Student: The target is a CopG family transcriptional regulator from Halorientalis.

Target sequence: MGIVSVSMPEDLLEEIDDIVETHDYSGRSELFREAGRKLVQEFREPSLEDRDLVAIVSALFPYDSPAVETKMTELRHTHASAVRSNSHSCICDDQGCVETFIIEGELATVSEFVRDVEATNEDVQVEYSLFPVDSIQRPTL

Starting minibinder: GLSARDQARVDAITEDYISFLGLNPPDGVTAEREMFLPDARRRYLVRVVKHATPDGDEFTVTVTPQ

Folding the sequences together gives this model.
Amino acid sequence: MGIVSVSMPEDLLEEIDDIVETHDYSGRSELFREAGRKLVQEFREPSLEDRDLVAIVSALFPYDSPAVETKMTELRHTHASAVRSNSHSCICDDQGCVETFIIEGELATVSEFVRDVEATNEDVQVEYSLFPVDSIQRPTL
Amino acid sequence: GLSARDQARVDAITEDYISFLGLNPPDGVTAEREMFLPDARRRYLVRVVKHATPDGDEFTVTVTPQ
Repeated sequence: MGIVSVSMPEDLLEEIDDIVETHDYSGRSELFREAGRKLVQEFREPSLEDRDLVAIVSALFPYDSPAVETKMTELRHTHASAVRSNSHSCICDDQGCVETFIIEGELATVSEFVRDVEATNEDVQVEYSLFPVDSIQRPTL
Repeated sequence: GLSARDQARVDAITEDYISFLGLNPPDGVTAEREMFLPDARRRYLVRVVKHATPDGDEFTVTVTPQ
């Protein structure tokens, strides 16, 4: 049995404690073990390992967010060899903007890109979809 | 055409996209941004497409009012 200590923002810890109470967990440790097990299972999915993948990654963030924009520029350059398409649009009467990437690579490459997007700012909402290249019909050029 | 300020904003993103696309993406790779230009008071779509040719990379840039 390993023992670890983690630090986190107080607001996040309060949200976790609320889940522990309302979802019948015996404590924080049970919740963290369950969350960890689910994440480990997600990355161990055999259908994704050792295959070339296409990922569609979307980041939604507030309008007029210069820090996020700077990070997106850095991401484009850092991951340029994997990026196949990039689009930026502002939506909903300038309430927010969406940055969309289509990237190609192995699971490690795609996972690193997604983590980098998620690390941009706490206010960035990230969604992504993964497709093994050999499972899709290739378009004619 | 666009004011000097609006054109400078378009030029900045175009330079960024050309630089990023030139870092070895495949032929036909695109980057685009819908942006509001304050002096024009209008949204524009700036789109950059990379084309690989025998003589090197070429880029097509379009700037279209929306």

All structures and binding effects here are computed rather than measured.

What does the first trial, Tyr17Arg with Pro26Ala, do to the binder?

Tutor: It is expected to hurt badly. In the parent, helix residue Tyr17 rests against target Arg76, and loop residue Pro26 against target Arg84. The variant has no reliable placement, perhaps because Arg17 brings positive charge near Arg76.

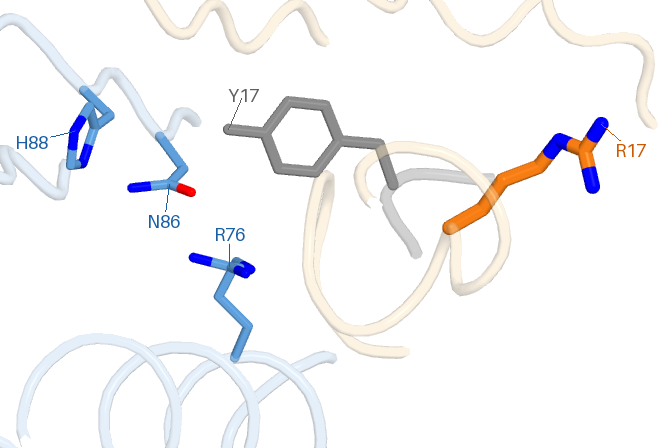
Tyr17Arg overlaid on the parent's pose near Arg76, with the old side chain gray, the new one orange and target residues blue. The close-ups each come from a single predicted structure, whose polar contacts are dashed; the text goes by what most predictions agree on, which may be fewer bonds.

Student: And Pro26Gly with Arg33Gln?

Tutor: Predicted binding is about unchanged, so the parent stays. On the binder's first strand, Gln33 still touches target His88 but loses arginine's salt bridge to target Glu69. Gly26 only grazes target Arg84, yet new hydrogen bonds from binder Asn24 and Asp27 may compensate.

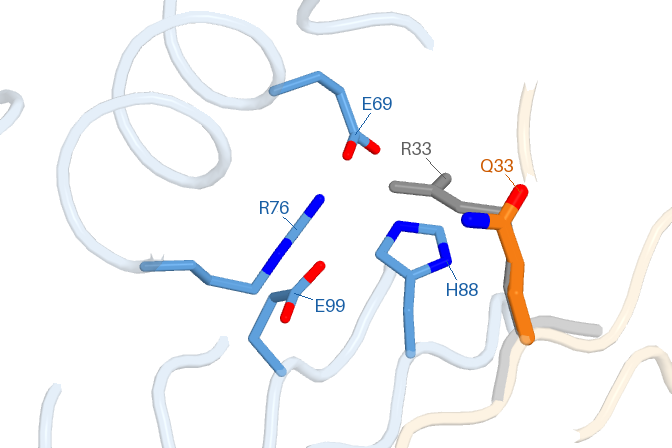
Arg33Gln with target Glu69 and His88.

Student: What about Phe20Lys with Glu32Thr?

Tutor: These are expected to hurt greatly, leaving the pose uncertain. The binder's helical Phe20 lies against target Arg76, His77, Ala80, Val83 and Asn86, where lysine's charge may be unwelcome. Binder Glu32 pairs its backbone with the target's strand and hydrogen-bonds to Ser87 there.

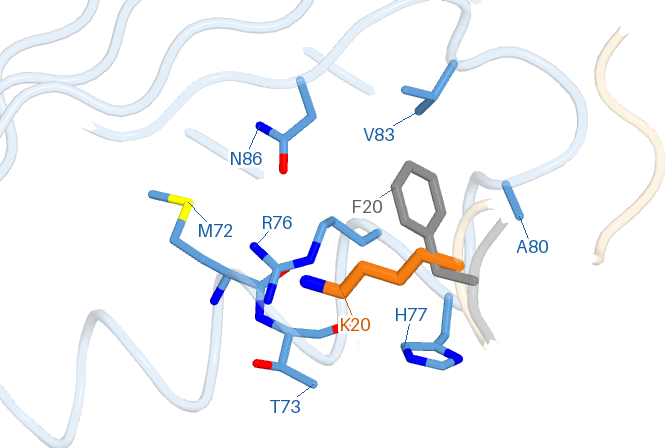
Phe20Lys overlaid on the parent's pose near target Arg76, His77 and Ala80.

Student: Ile13Leu, Ala31Asp and Arg43Glu?

Tutor: This trial is also expected to hurt severely, with no dependable pose. All three original residues only skim the target, so their contacts don't explain it.

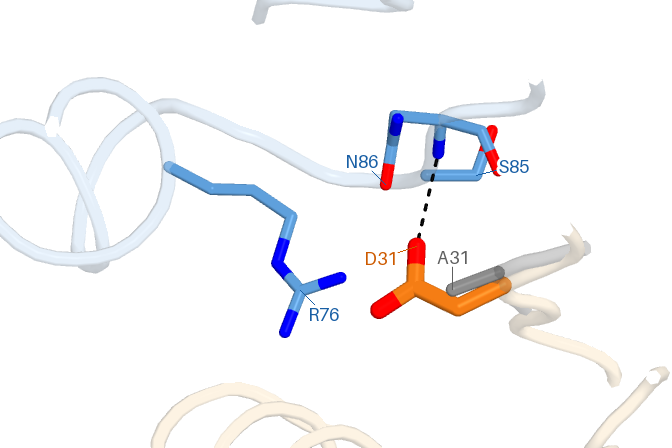
Ala31Asp with target Arg76, Ser85 and Asn86.

Student: How do Asn24Leu, Val29Ile and Glu32Lys fare?

Tutor: They are expected to hurt a lot, and docking becomes uncertain. Binder Asn24 brushes target Ser81, and Val29 leans on target Arg84. Lys32 reverses the charge beside target Ser87, one possible cause.

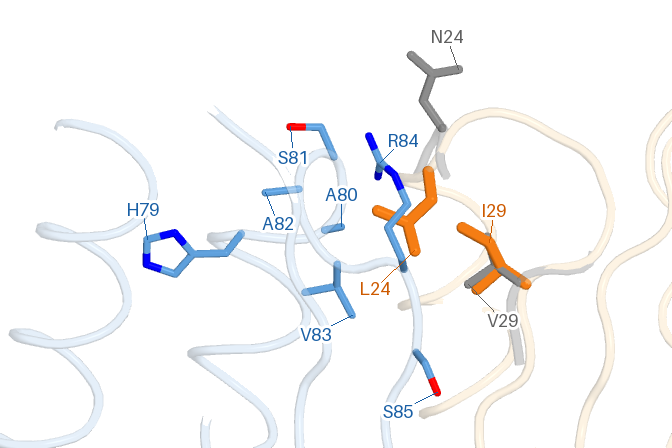
Asn24Leu and Val29Ile overlaid on the parent's pose near target Ser81 and Arg84.

Student: And Ile13Gln with Glu32His?

Tutor: The pair is expected to hurt, though less severely, again without a trustworthy pose. Binder Ile13 hardly reaches target Arg76, while histidine may fail to reproduce Glu32's hydrogen bond to target Ser87.

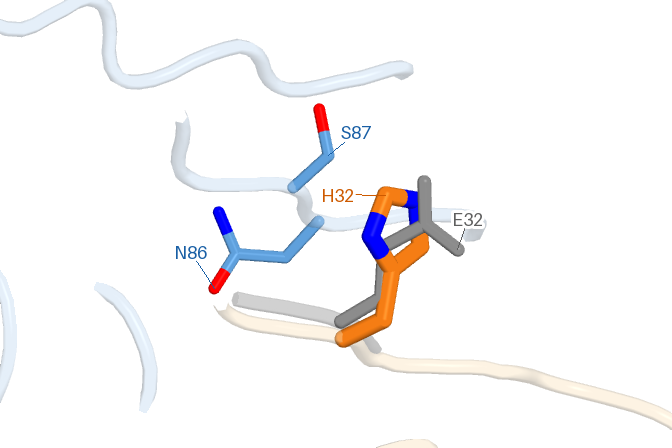
Glu32His with target Asn86 and Ser87.

Student: What of Phe20Ile with Glu32Lys?

Tutor: They are expected to hurt heavily, and no placement is convincing. Branched isoleucine may fit poorly where Phe20 meets the target's helix, but Glu32's replacement could equally be responsible.

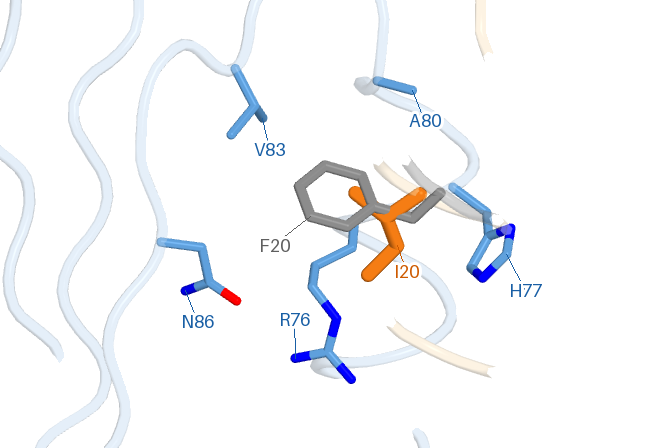
Phe20Ile overlaid on the parent's pose near target Arg76, Ala80 and Val83.

Student: Ala31Lys with Arg33Leu?

Tutor: This is expected to hurt sharply, leaving the complex unresolved. Lys31 adds bulk and charge where alanine grazes target Asn86. Leu33 cannot offer arginine's salt bridge to target Glu69 or its hydrogen bond to target His88.

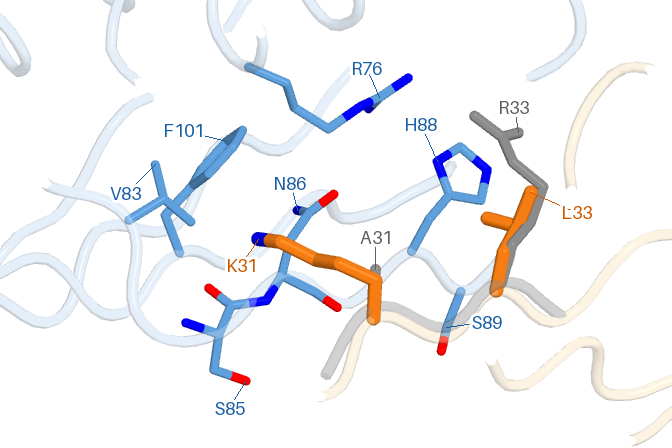
Ala31Lys and Arg33Leu overlaid on the parent's pose near target Asn86 and His88.

Student: What happens with Phe20Gln and Thr30Trp?

Tutor: They are expected to help, and this variant becomes the parent. Gln20 trades phenylalanine's broad packing for hydrogen bonds to target Arg76 and Asn86, suggesting that an amide suits this partly polar patch. Trp30 keeps threonine's backbone pairing with target Asn86, extends it to Arg84, and covers Ser85 and Ser87. Either substitution could supply the gain.

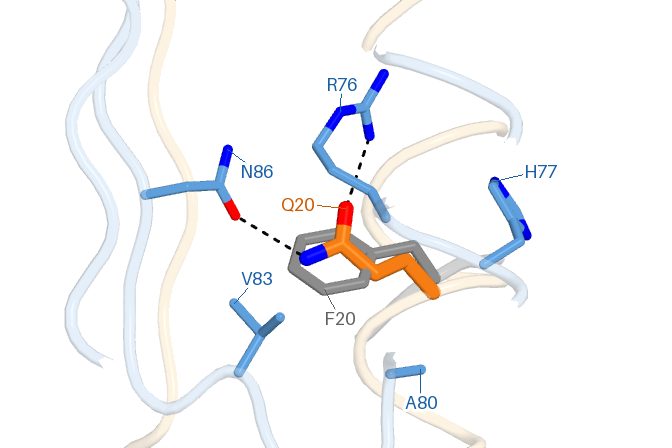
Phe20Gln with target Arg76 and Asn86.

Student: Then Gln20Asn with Arg33Glu?

Tutor: These are expected to hurt greatly, with no credible pose. The shorter Asn20 may not reach target Arg76 and Asn86, and Glu33 could repel target Glu69, which arginine attracts.

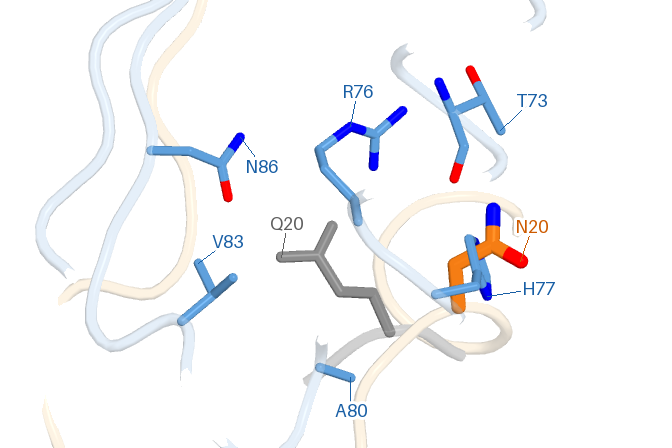
Gln20Asn overlaid on the parent's pose near target Arg76 and Asn86.

Student: And Pro25Ala with Val29Pro?

Tutor: This pair is expected to help and is carried forward. Ala25 brushes target Arg84, whereas Pro25 has no steady contact, and Pro29 touches that arginine as valine does. Binder Asp27 and Trp30 gain backbone hydrogen bonds to target Arg84 and Ser85 respectively, although Asn24 loses packing. Moving the proline may reshape the loop's approach to the strand.

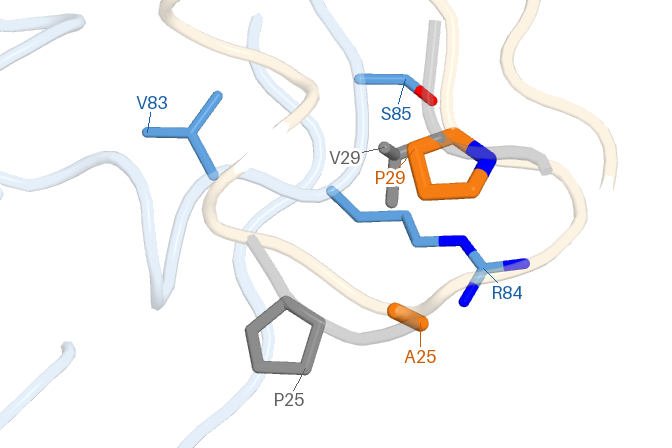
Pro25Ala and Val29Pro with target Val83, Arg84 and Ser85.

Student: What about Gln20Met with Pro29Val?

Tutor: They are expected to hurt substantially. Met20 sits against target Arg76 and Ala80 but lacks glutamine's hydrogen bonds. Val29 still touches target Arg84, yet the new bonds from binder Asp27 and Trp30 disappear. Both losses may matter.

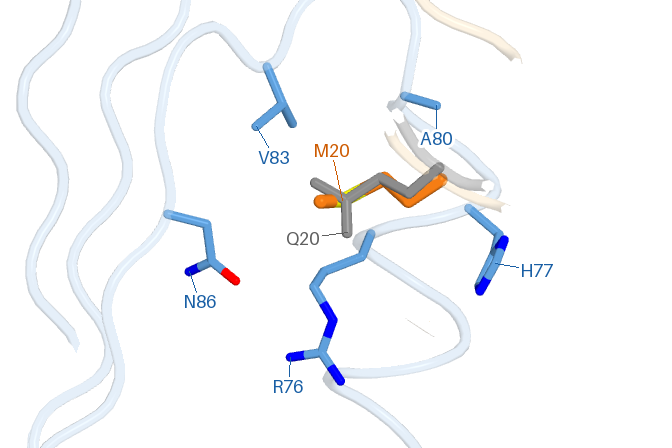
Gln20Met with target Arg76, Ala80 and Asn86.

Student: Gln20Phe, Ala25Asp and Trp30Asn?

Tutor: The trial is expected to hurt. Phe20 restores broad packing at the cost of glutamine's hydrogen bonds, and Asp25 has no lasting contact. Asn30 keeps the strands paired but no longer covers target Ser87, so side-chain bulk may matter there.

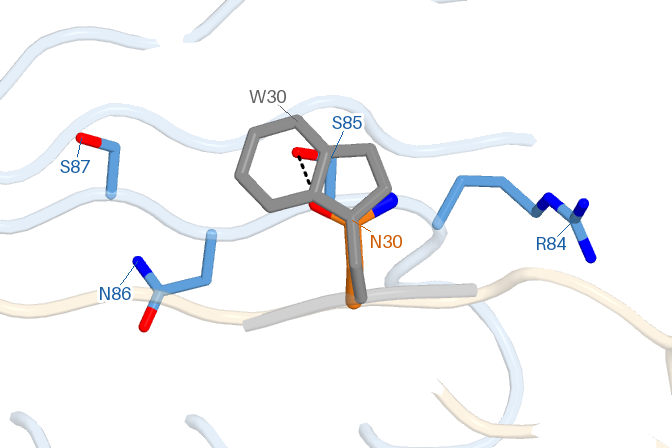
Trp30Asn with target Arg84, Ser85, Asn86 and Ser87.

Student: How about Thr14Ile, Pro26Lys and Glu58Arg?

Tutor: Together they are expected to help, giving a new parent. Pro26 has no steady contact by now, whereas long, positive Lys26 reaches target Glu104 in a salt bridge. That is a plausible explanation, although binder positions 14 and 58, away from the target before and after, could contribute indirectly.

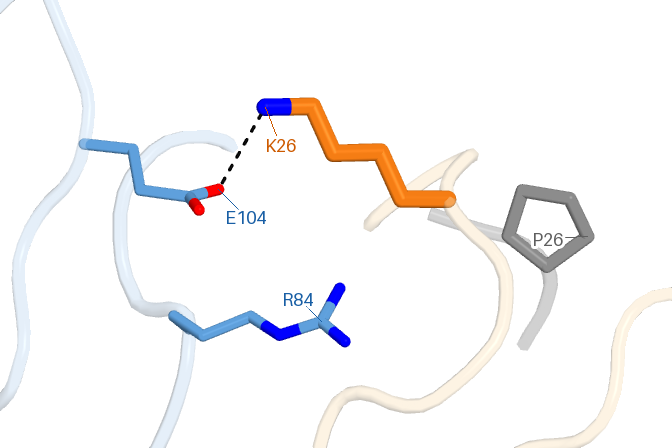
Pro26Lys with target Arg84 and Glu104.

Student: And Tyr17Ala with Gln20Met?

Tutor: These are expected to hurt considerably. Ala17 loses tyrosine's contact with target Arg76, and Met20 again gives up the hydrogen bonds. Binder Arg33 also ends up near Arg76, where their like charges may repel.

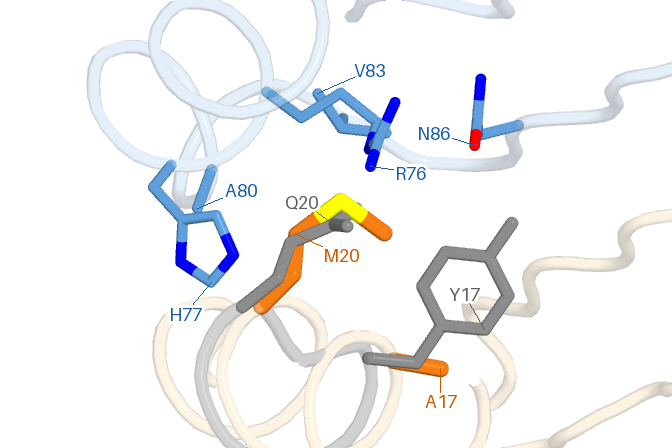
Tyr17Ala and Gln20Met with target Arg76, His77 and Asn86.

Student: What do Tyr17Glu, Arg33Tyr and Glu34Val do?

Tutor: They are expected to hurt badly, and the pose becomes unreliable. Glu17 might attract target Arg76, but it sacrifices the aromatic ring, while Tyr33 cannot form a salt bridge with target Glu69. Binder Glu34 pairs with target His88 through its backbone, so valine's effect is unclear.

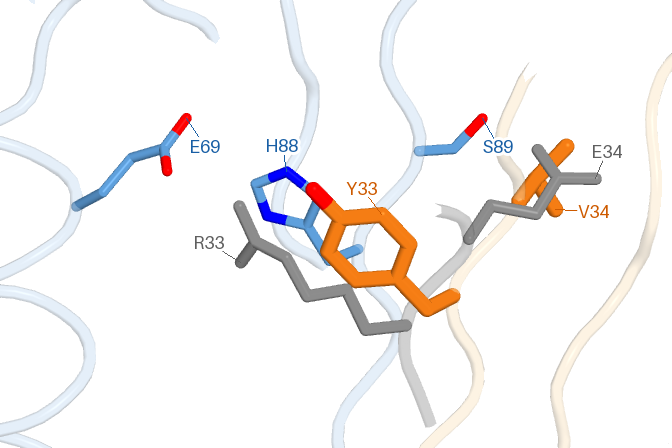
Arg33Tyr and Glu34Val with target Glu69, His88 and Ser89.

Student: And Ser19Asn, Leu23Val and Arg33His?

Tutor: This combination is expected to hurt. On the binder's helix, Asn19 only grazes target His77, like serine, and Val23 keeps leucine's contact with target Ala80 while adding Ser81. His33 touches target His88 but loses the salt bridge, and binder Asn24 loses its hydrogen bond to Ala80's backbone. Those losses may outweigh the added packing.

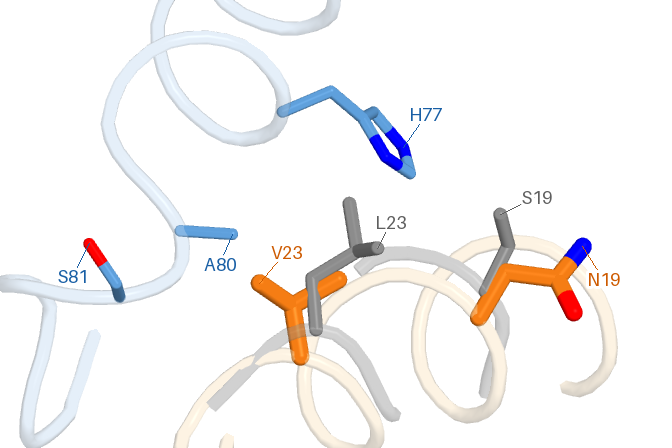
Leu23Val and Ser19Asn with target His77, Ala80 and Ser81.

Student: Which design comes out best?

Tutor: The one carrying Thr14Ile, Phe20Gln, Pro25Ala, Pro26Lys, Val29Pro, Thr30Trp and Glu58Arg. It is predicted to bind far better than the start, with a confidently modelled interface.

Final sequence: GLSARDQARVDAIIEDYISQLGLNAKDGPWAEREMFLPDARRRYLVRVVKHATPDGDRFTVTVTPQ

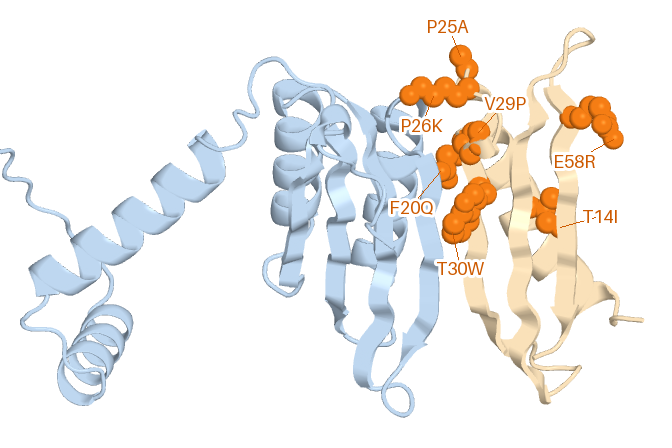
The final complex, with the target pale blue, the binder pale orange and side chains that differ from the start as orange spheres.

Student: So what does this target want from a binder?

Tutor: The predictions favor a strand pairing with target Arg84, Asn86 and His88 through binder positions 30, 32 and 34, with bulky tryptophan at 30 and glutamate at 32 bonding to target Ser87. Around target Arg76, they favor a helix offering Asp16 for a salt bridge, Tyr17 for packing and Gln20 for hydrogen bonds, with Leu23 against target Ala80. In the connecting loop, Asn24 and Asp27 add hydrogen bonds, perhaps aided by Pro29. Positive side chains at 26 and 33 suit target Glu104 and Glu69, though one variant loses the latter bridge at no net cost.

The predictions discourage replacing Tyr17 or Glu32, putting charge at 31, and exchanging Gln20 for a shorter or nonpolar residue. Every trial combines substitutions, so each single-position preference remains an inference.